Client: What is the target?

Consultant: It is a single-stranded DNA-binding protein from Methylomonas, possibly just one domain of it. The site consists mostly of strands and loops, and the binder is an 81-residue miniprotein.

Client: The target sequence is: MHVVIEKDELIKDQITSRKNGQVFYVAEQPALMFVDHSEYPFHFKLRLAFEDSQQARDSVGPVAKGKYMLADSAFAVSRFGELALQITPKHLKPYSVSSAVNIPRSSAA

The starting binder is: GYFVAYAKAKDGLYPPPLAGDIRPGETLEEAVERMRERLEDDPFKNDYEIDESKIKLISGKPLSEMSQKELVEAYNKILNQ

Co-folded model of the target and the binder:
């Protein structure tokens, strides 16, 4: 499976916690997830920022357009016993055929 | 075991499915309700609405007992059925 970013624009919003009235500033980016043997990708939003100040939120830039692979660290079980792909920029790797760095057995050449 | 909950497609979004463990003594319906309550508490309003017509029960090892490699394999199986 892989992730595609088609737009490098952000969706910014402000939310107010129902619990205590605290204001949070969020930034998300539309993304697609393509899975093997599926004709229809999932459409989701990449979570870029969740901050208590507008300045901190506004310092976050978009992920560049392109294709990405998911890092294995994106697959984790929450404290609620749930597997949900909460994908952040740290979980995205450039889409490429990974080449292992091979150290030659003979270094005399 | 655990269950798989697919989302309803709406408003241009169709997020990837969620999976959740079923606790000892818990019915499937109780586990699904617990997930729905957690989703209502999510500070991101990503409009994940569980499609209760598409709940699948998966027998075997609970998600919480799986290694990261096992989680990757299980999730890919969910997507490819």
């Amino acid at each position: 499976m892989h992730v595609v970013i088609e737009k490098d624009e952000l969706i910014k919003d402000q939310i107010t916690s129902r619990k205590n009235g605290q204001v949070f500033y969020v930034a998300e980016q539309p993304a697609l997830m393509f899975v093997d043997h599926s004709e229809y990708p999932f459409h989701f939003k990449l979570r870029l920022a969740f901050e208590d100040s507008q300045q901190a939120r506004d310092s976050v830039g978009p992920v560049a357009k392109g294709k990405y692979m998911l890092a294995d660290s994106a697959f984790a079980v929450s404290r609620f016993g749930e597997l949900a792909l909460q994908i952040t920029p740290k979980h995205l790797k450039p889409y490429s055929v990974s080449s292992a760095v091979n150290i030659p057995r003979s270094s005399a050449a | 075991g655990y269950f798989v909950a697919y989302a309803k497609a709406k408003d241009g979004l169709y997020p990837p499915p969620l999976a959740g463990d079923i606790r000892p003594g818990e019915t499937l319906e109780e586990a699904v309700e617990r997930m729905r309550e957690r989703l209502e508490d999510d500070p991101f309003k990503n409009d994940y609405e569980i499609d209760e017509s598409k709940i699948k029960l998966i027998s075997g090892k609970p998600l919480s007992e799986m290694s990261q490699k096992e989680l990757v394999e299980a999730y890919n199986k969910i997507l490819n059925q």

How should I read your answers?

Consultant: Every structure, gain and loss here is a computational estimate, with nothing measured. Swaps are always in the binder, and each mutant is built from and compared with the reference, the best design so far.

Client: What happens with methionine 35 to threonine plus leucine 63 to lysine?

Consultant: The mutant ranks far lower. In the reference, Met35 rests against the target's Glu82 and Leu63 against its Leu83. With a shorter side chain at one position and a charge at the other, no reliable complex emerges. Either swap could be responsible.

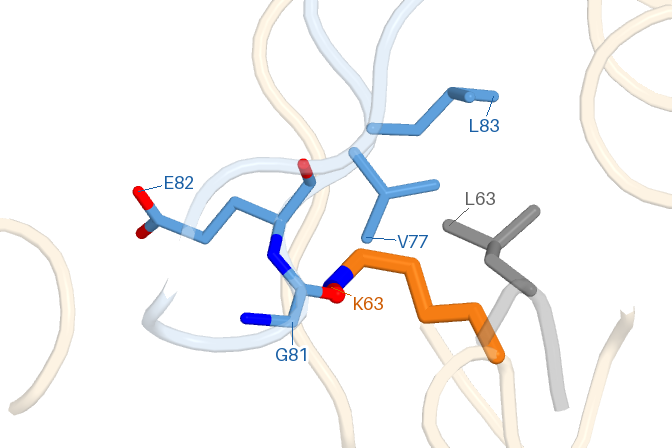
Leucine 63 to lysine near target Val77, Glu82 and Leu83, with the old side chain gray, the new one orange and target residues blue. In every panel, a dashed line is a polar contact in that particular model; the text follows the consensus of the predictions, so the two can differ.

Client: And arginine 34 to asparagine?

Consultant: The calculation strongly disfavors it. From the binder's first helix, Arg34 hydrogen-bonds to the backbone of target Phe80. Asparagine is probably too short to do the same, and the mutant has no dependable binding position.

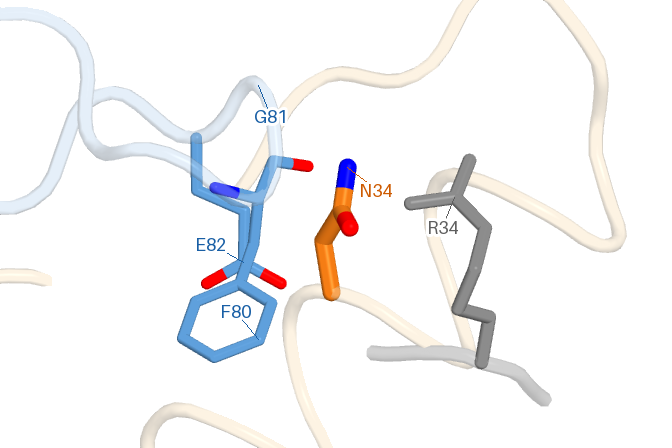
Arginine 34 to asparagine, overlaid on the earlier pose, near target Phe80, Gly81 and Glu82.

Client: How about aspartate 42 to asparagine with leucine 71 to glycine?

Consultant: That ranks lower. Asp42, in a loop, forms a salt bridge with target Arg47 that neutral asparagine cannot keep. Leu71, in the second helix, covers target Phe75, Ala76 and Val77, whereas glycine only grazes that area. Both losses may matter.

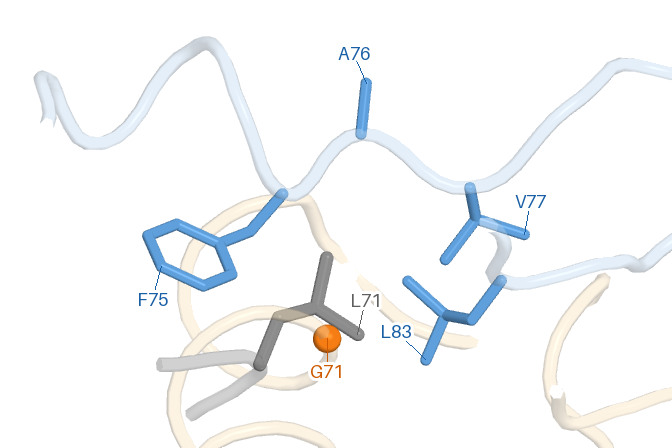
Leucine 71 to glycine beside target Phe75, Ala76, Val77 and Leu83.

Client: What about proline 15 to phenylalanine?

Consultant: It ranks higher and becomes the reference. Pro15, in a loop, only brushes the target's Phe42, His43 and Phe44. The larger ring lies against His43, which may explain the gain, although binder Pro16 loses touch with target Met33.

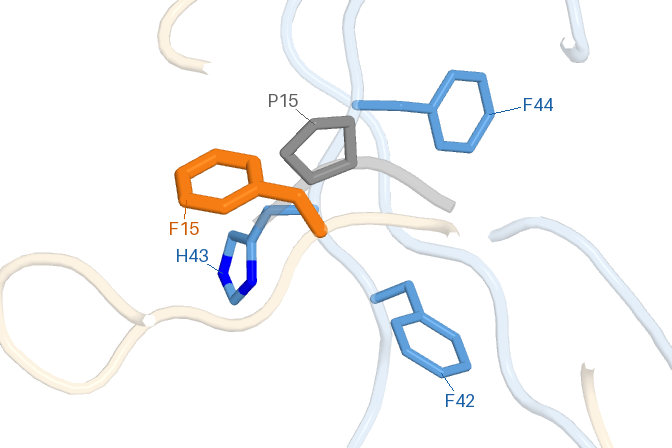
Proline 15 to phenylalanine alongside target Phe42, His43 and Phe44.

Client: Next, leucine 13 to arginine and glutamate 40 to arginine?

Consultant: The pair is predicted to improve binding greatly, and both swaps carry forward. Arg13 keeps leucine's contact with target His43 and adds a hydrogen bond to it. Position 40 had only skimmed target Arg18 and now puts a like charge nearby, which would normally repel. The hydrogen bond is the easier explanation, but neither swap is tested alone.

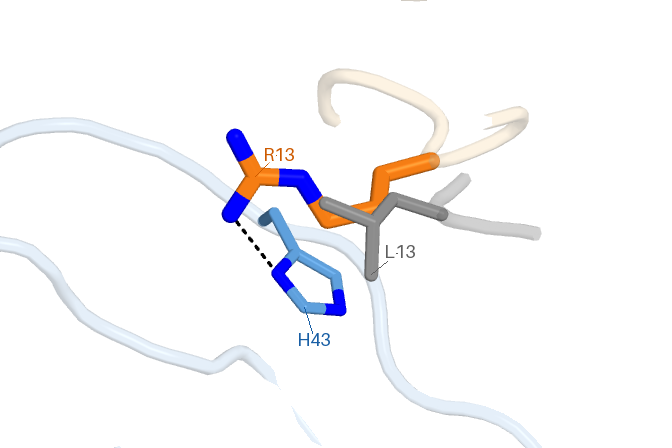
Leucine 13 to arginine next to target His43.

Client: Glutamine 68 to histidine, together with leucine 71 to tyrosine?

Consultant: This mutant ranks below the reference. Gln68 hydrogen-bonds to the target backbone at Asp72 and Phe75; histidine keeps only the Asp72 bond. Tyr71 picks up the Phe75 backbone and spreads beyond Val77 onto target Phe75 and Ala76. Yet binder Leu18 and Met35 lose contacts, so the bulkier pair may disturb the overall fit.

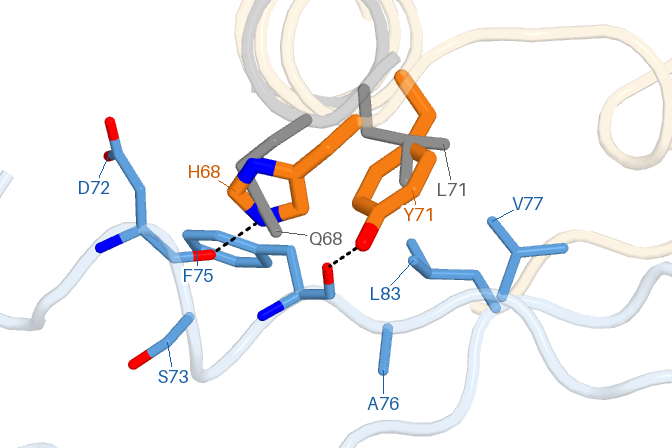
Leucine 71 to tyrosine and glutamine 68 to histidine near target Asp72, Phe75, Ala76 and Val77.

Client: What do arginine 13 to glutamine and phenylalanine 44 to methionine do?

Consultant: They are predicted to impair binding severely. Gln13 preserves the hydrogen bond to target His43. The binder's Phe44, however, spans target Val26, Glu28, Lys45, Leu46, Arg47 and Phe50, and methionine retains only Arg47. I suspect the missing ring, though the lost charge at 13 could contribute.

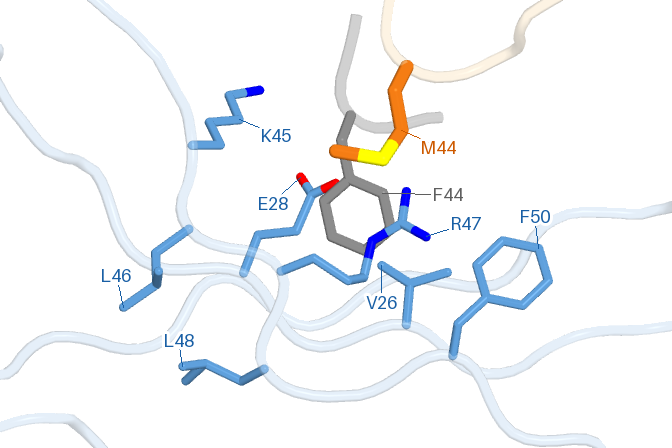
Phenylalanine 44 to methionine among target Val26, Glu28, Lys45, Arg47 and Phe50.

Client: And glutamine 68 to phenylalanine alone?

Consultant: It ranks much lower. The ring leans against target Asp72 and Ser73 but cannot replace glutamine's hydrogen bonds to the backbone. That suggests this position needs a polar group more than added surface.

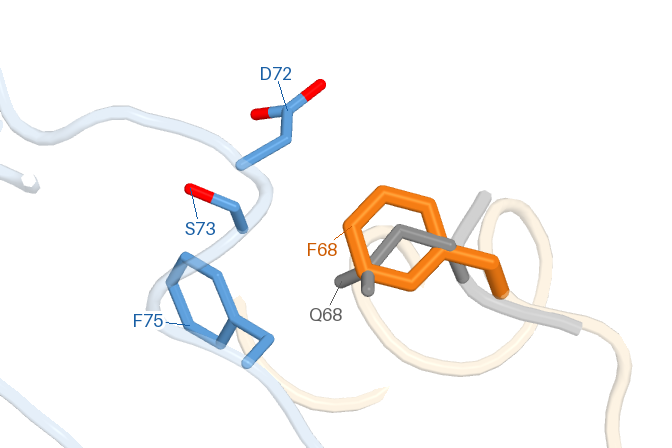
Glutamine 68 to phenylalanine by target Asp72, Ser73 and Phe75.

Client: Suppose aspartate 42 to asparagine comes with leucine 71 to serine?

Consultant: The combination is heavily disfavored by the calculation. Asn42 trades the salt bridge with target Arg47 for a hydrogen bond to its Gln86. Ser71 trades nonpolar contact with target Val77 for a bond to the Phe75 backbone. These new bonds apparently fail to compensate.

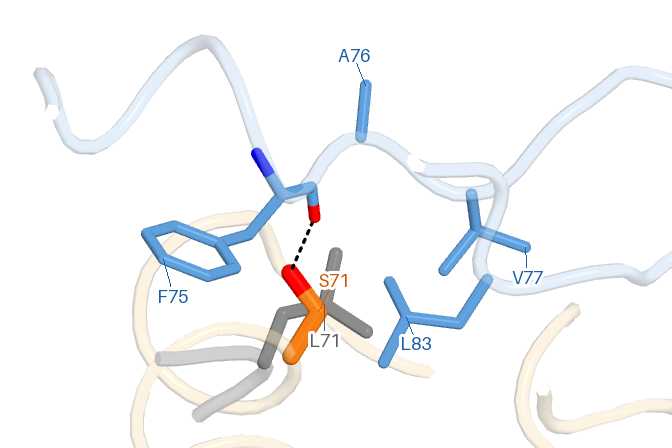
Leucine 71 to serine near target Phe75, Ala76 and Val77.

Client: What of methionine 35 to alanine?

Consultant: A large drop in rank follows. Methionine lies along target Glu82, which alanine hardly reaches. Binder Arg38 regains close contact there without rescuing the mutant. The long side chain seems important, consistent with the earlier mutant containing threonine.

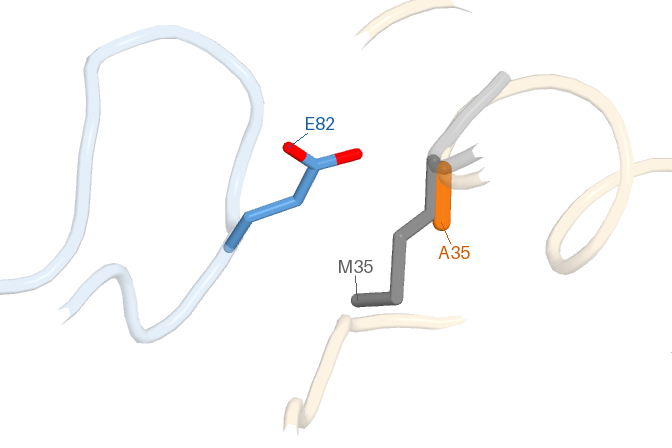
Methionine 35 to alanine opposite target Glu82.

Client: How does arginine 23 to isoleucine fare with proline 43 to asparagine?

Consultant: It ranks far below the reference. Arg23 only grazes target Phe80, and isoleucine finds no lasting partner. Pro43 nestles against target Ile15, Val26 and Phe50, while asparagine keeps just Ile15. The neighboring binder Phe44 also loses Val26, so proline may both fill this nonpolar patch and shape the loop.

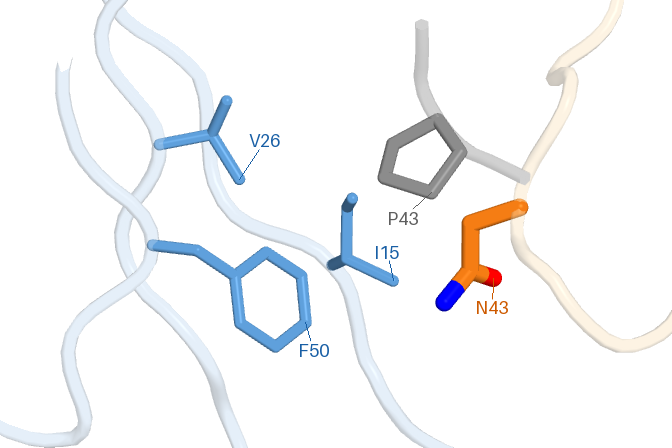
Proline 43 to asparagine near target Ile15, Val26 and Phe50.

Client: Proline 16 to isoleucine, plus leucine 18 to valine?

Consultant: The calculation disfavors this by a wide margin. Pro16 sits against target Met33, Phe42, Phe44 and Leu85, and Leu18, on a binder strand, against target Ala84. Neither replacement keeps a steady contact, and binder Arg13 loses target His43 as the pose shifts. Being hydrophobic is seemingly not enough here.

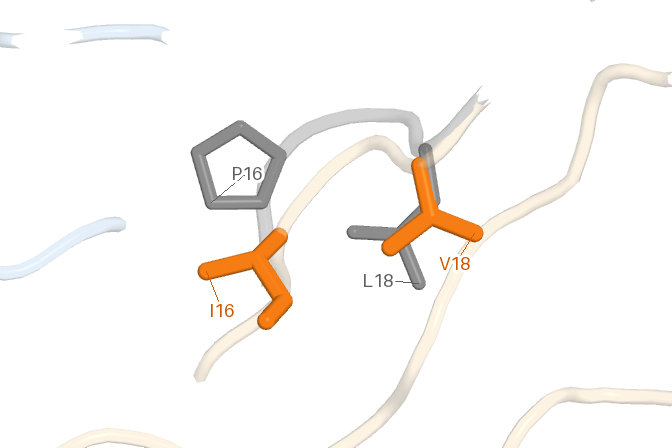
Proline 16 to isoleucine and leucine 18 to valine, with the old binder superimposed on the new pose.

Client: What about phenylalanine 15 to proline with lysine 45 to glutamine?

Consultant: This ranks higher and becomes the reference, restoring the original proline. The binder's Lys45 hydrogen-bonds to the backbone of target Leu85 but sits near the positive target Arg47. Glutamine removes that charge and bonds to the Ala84 backbone instead. Position 15 gives up its contact with target Phe44. Reduced repulsion is a plausible reason, though the swaps cannot be separated.

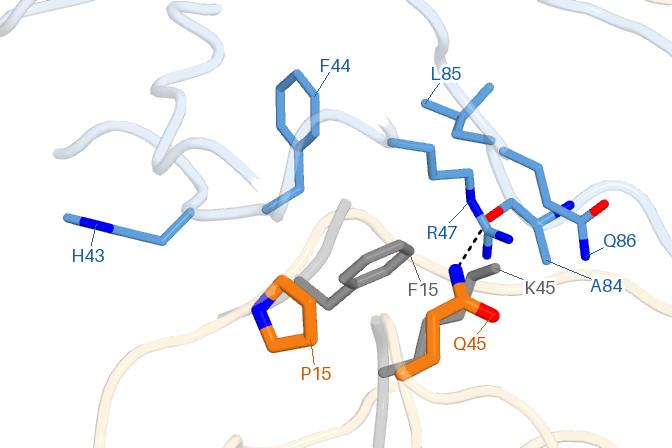
Lysine 45 to glutamine and phenylalanine 15 to proline, with target His43, Phe44, Arg47, Ala84 and Leu85.

Client: And arginine 40 to methionine with tyrosine 75 to phenylalanine?

Consultant: The prediction is that they badly impair binding. Arg40 lies against target Arg18 despite their like charges, and methionine largely withdraws. Without its hydroxyl, the binder's ring at 75 keeps target Phe75, Leu83 and Leu85 and adds Met1 and Met33. Binder Pro16, Leu18 and Gln45 lose contacts elsewhere, but the local changes do not clearly explain so large a fall.

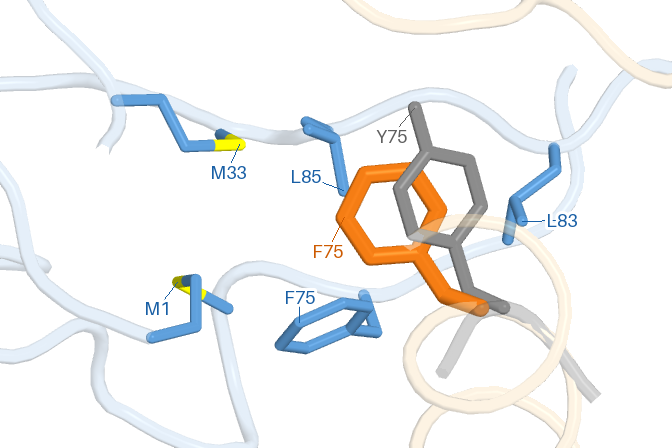
Tyrosine 75 to phenylalanine among target Met1, Met33, Phe75, Leu83 and Leu85.

Client: Proline 16 to tryptophan and arginine 38 to lysine?

Consultant: That mutant ranks far lower, and its placement on the target is uncertain. Tryptophan may be too large for proline's hydrophobic niche. Arg38 lies against target Phe80 and forms a salt bridge with Glu82, an arrangement lysine may not reproduce despite keeping the charge.

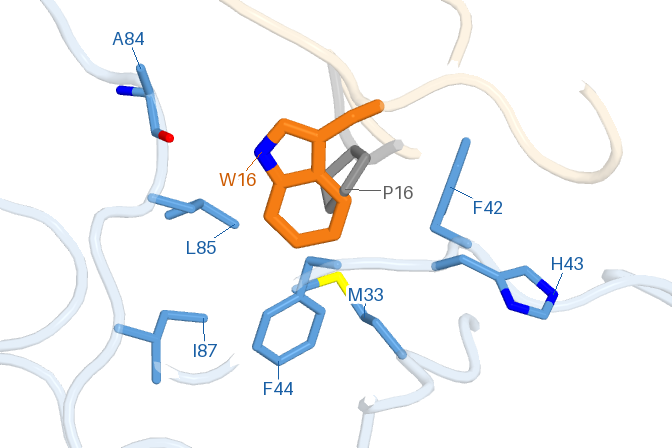
Proline 16 to tryptophan, overlaid on the earlier pose, near target Met33, Phe42, Phe44 and Leu85.

Client: What comes of phenylalanine 44 to glycine with valine 72 to leucine?

Consultant: They are strongly disfavored by the calculation. Leu72 touches target Asp72 and Phe75 just as valine does. Gly44 gives up all of the ring's contacts, leaving a hydrogen bond from its backbone to target Lys45. Losing the ring is the likelier cause.

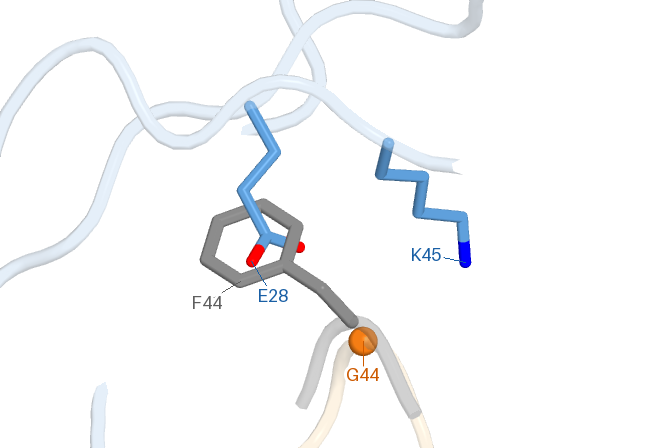
Phenylalanine 44 to glycine near target Glu28 and Lys45, with the old binder superimposed on the new pose.

Client: How about arginine 23 to phenylalanine and arginine 40 to tryptophan?

Consultant: The rank falls steeply. Phe23 gains contact with target Phe80 and Gly81, and Trp40 stays against target Arg18 without the like charge. Both look reasonable locally, so those contacts do not explain the result. Elsewhere, binder Gln45 loses its bond to target Ala84.

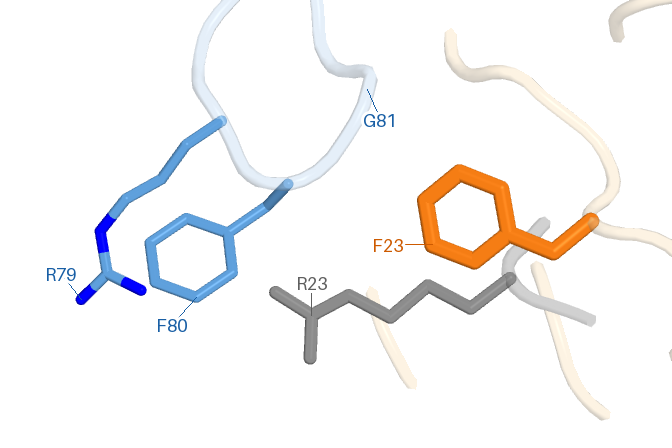
Arginine 23 to phenylalanine beside target Arg79, Phe80 and Gly81.

Client: Glutamine 45 to leucine, along with serine 59 to lysine?

Consultant: These are predicted to impair binding. Leucine's side chain cannot make glutamine's hydrogen bond to the backbone of target Ala84, and it only skims that area. Position 59 has no steady target contact either way, which points toward position 45.

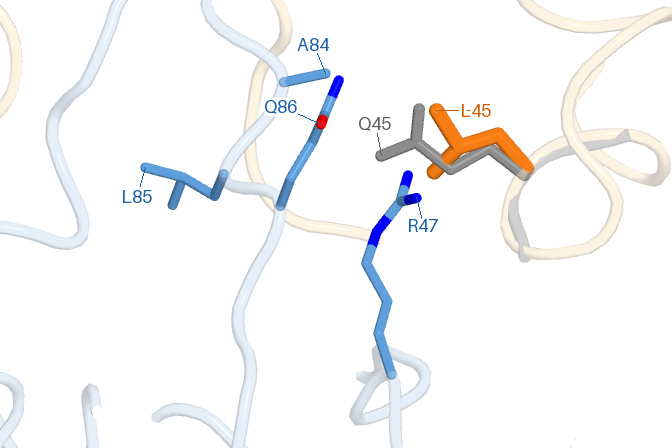
Glutamine 45 to leucine near target Arg47, Ala84, Leu85 and Gln86.

Client: And phenylalanine 44 to glutamate?

Consultant: It ranks lower. Glutamate forms a salt bridge with target Arg47, but approaches the negative target Glu28 and loses Val26 and Phe50. The bridge may offset part of the cost, yet an aromatic ring appears better suited to this mixed charged and nonpolar surface.

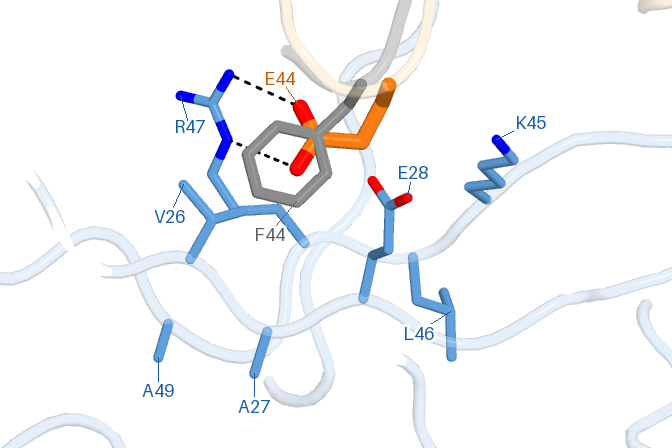
Phenylalanine 44 to glutamate among target Val26, Glu28, Lys45 and Arg47.

Client: Which design comes out best overall?

Consultant: The one carrying leucine 13 to arginine, glutamate 40 to arginine and lysine 45 to glutamine. It ranks far above the start, with a confidently predicted interface. Its sequence is: GYFVAYAKAKDGRYPPPLAGDIRPGETLEEAVERMRERLRDDPFQNDYEIDESKIKLISGKPLSEMSQKELVEAYNKILNQ

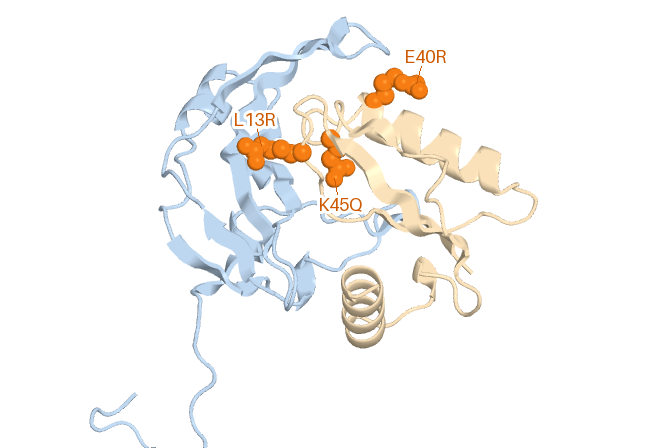
The final complex, with the target pale blue, the binder pale orange and side chains that differ from the start as orange spheres.

Client: So what does this target want from a binder?

Consultant: The modelled binder rests on backbone hydrogen bonds from its Tyr14, Ala19 and Asp21 to target His43, Leu83 and Gly81. Around these, the predictions favor closely fitted nonpolar groups: binder Pro16 against target Met33, Phe42 and Phe44, binder Pro43 and Phe44 over target Val26 and Phe50, and binder Leu71 and Tyr75 around target Phe75.

They also favor a long Met35 against target Glu82, and polar side chains that reach the target's backbone: Arg34 to Phe80, Gln68 to Asp72 and Phe75, and Gln45 to Ala84. The best design adds Arg13 at target His43 and Arg40 beside target Arg18, and keeps salt bridges from its Arg38 to target Glu82 and its Asp42 to target Arg47.

Single swaps give the clearest predicted warnings: avoid shortening positions 34 or 35, removing the hydrogen-bonding group at 68, or exchanging the ring at 44 for an acid. The other preferences rest largely on paired swaps and are less certain.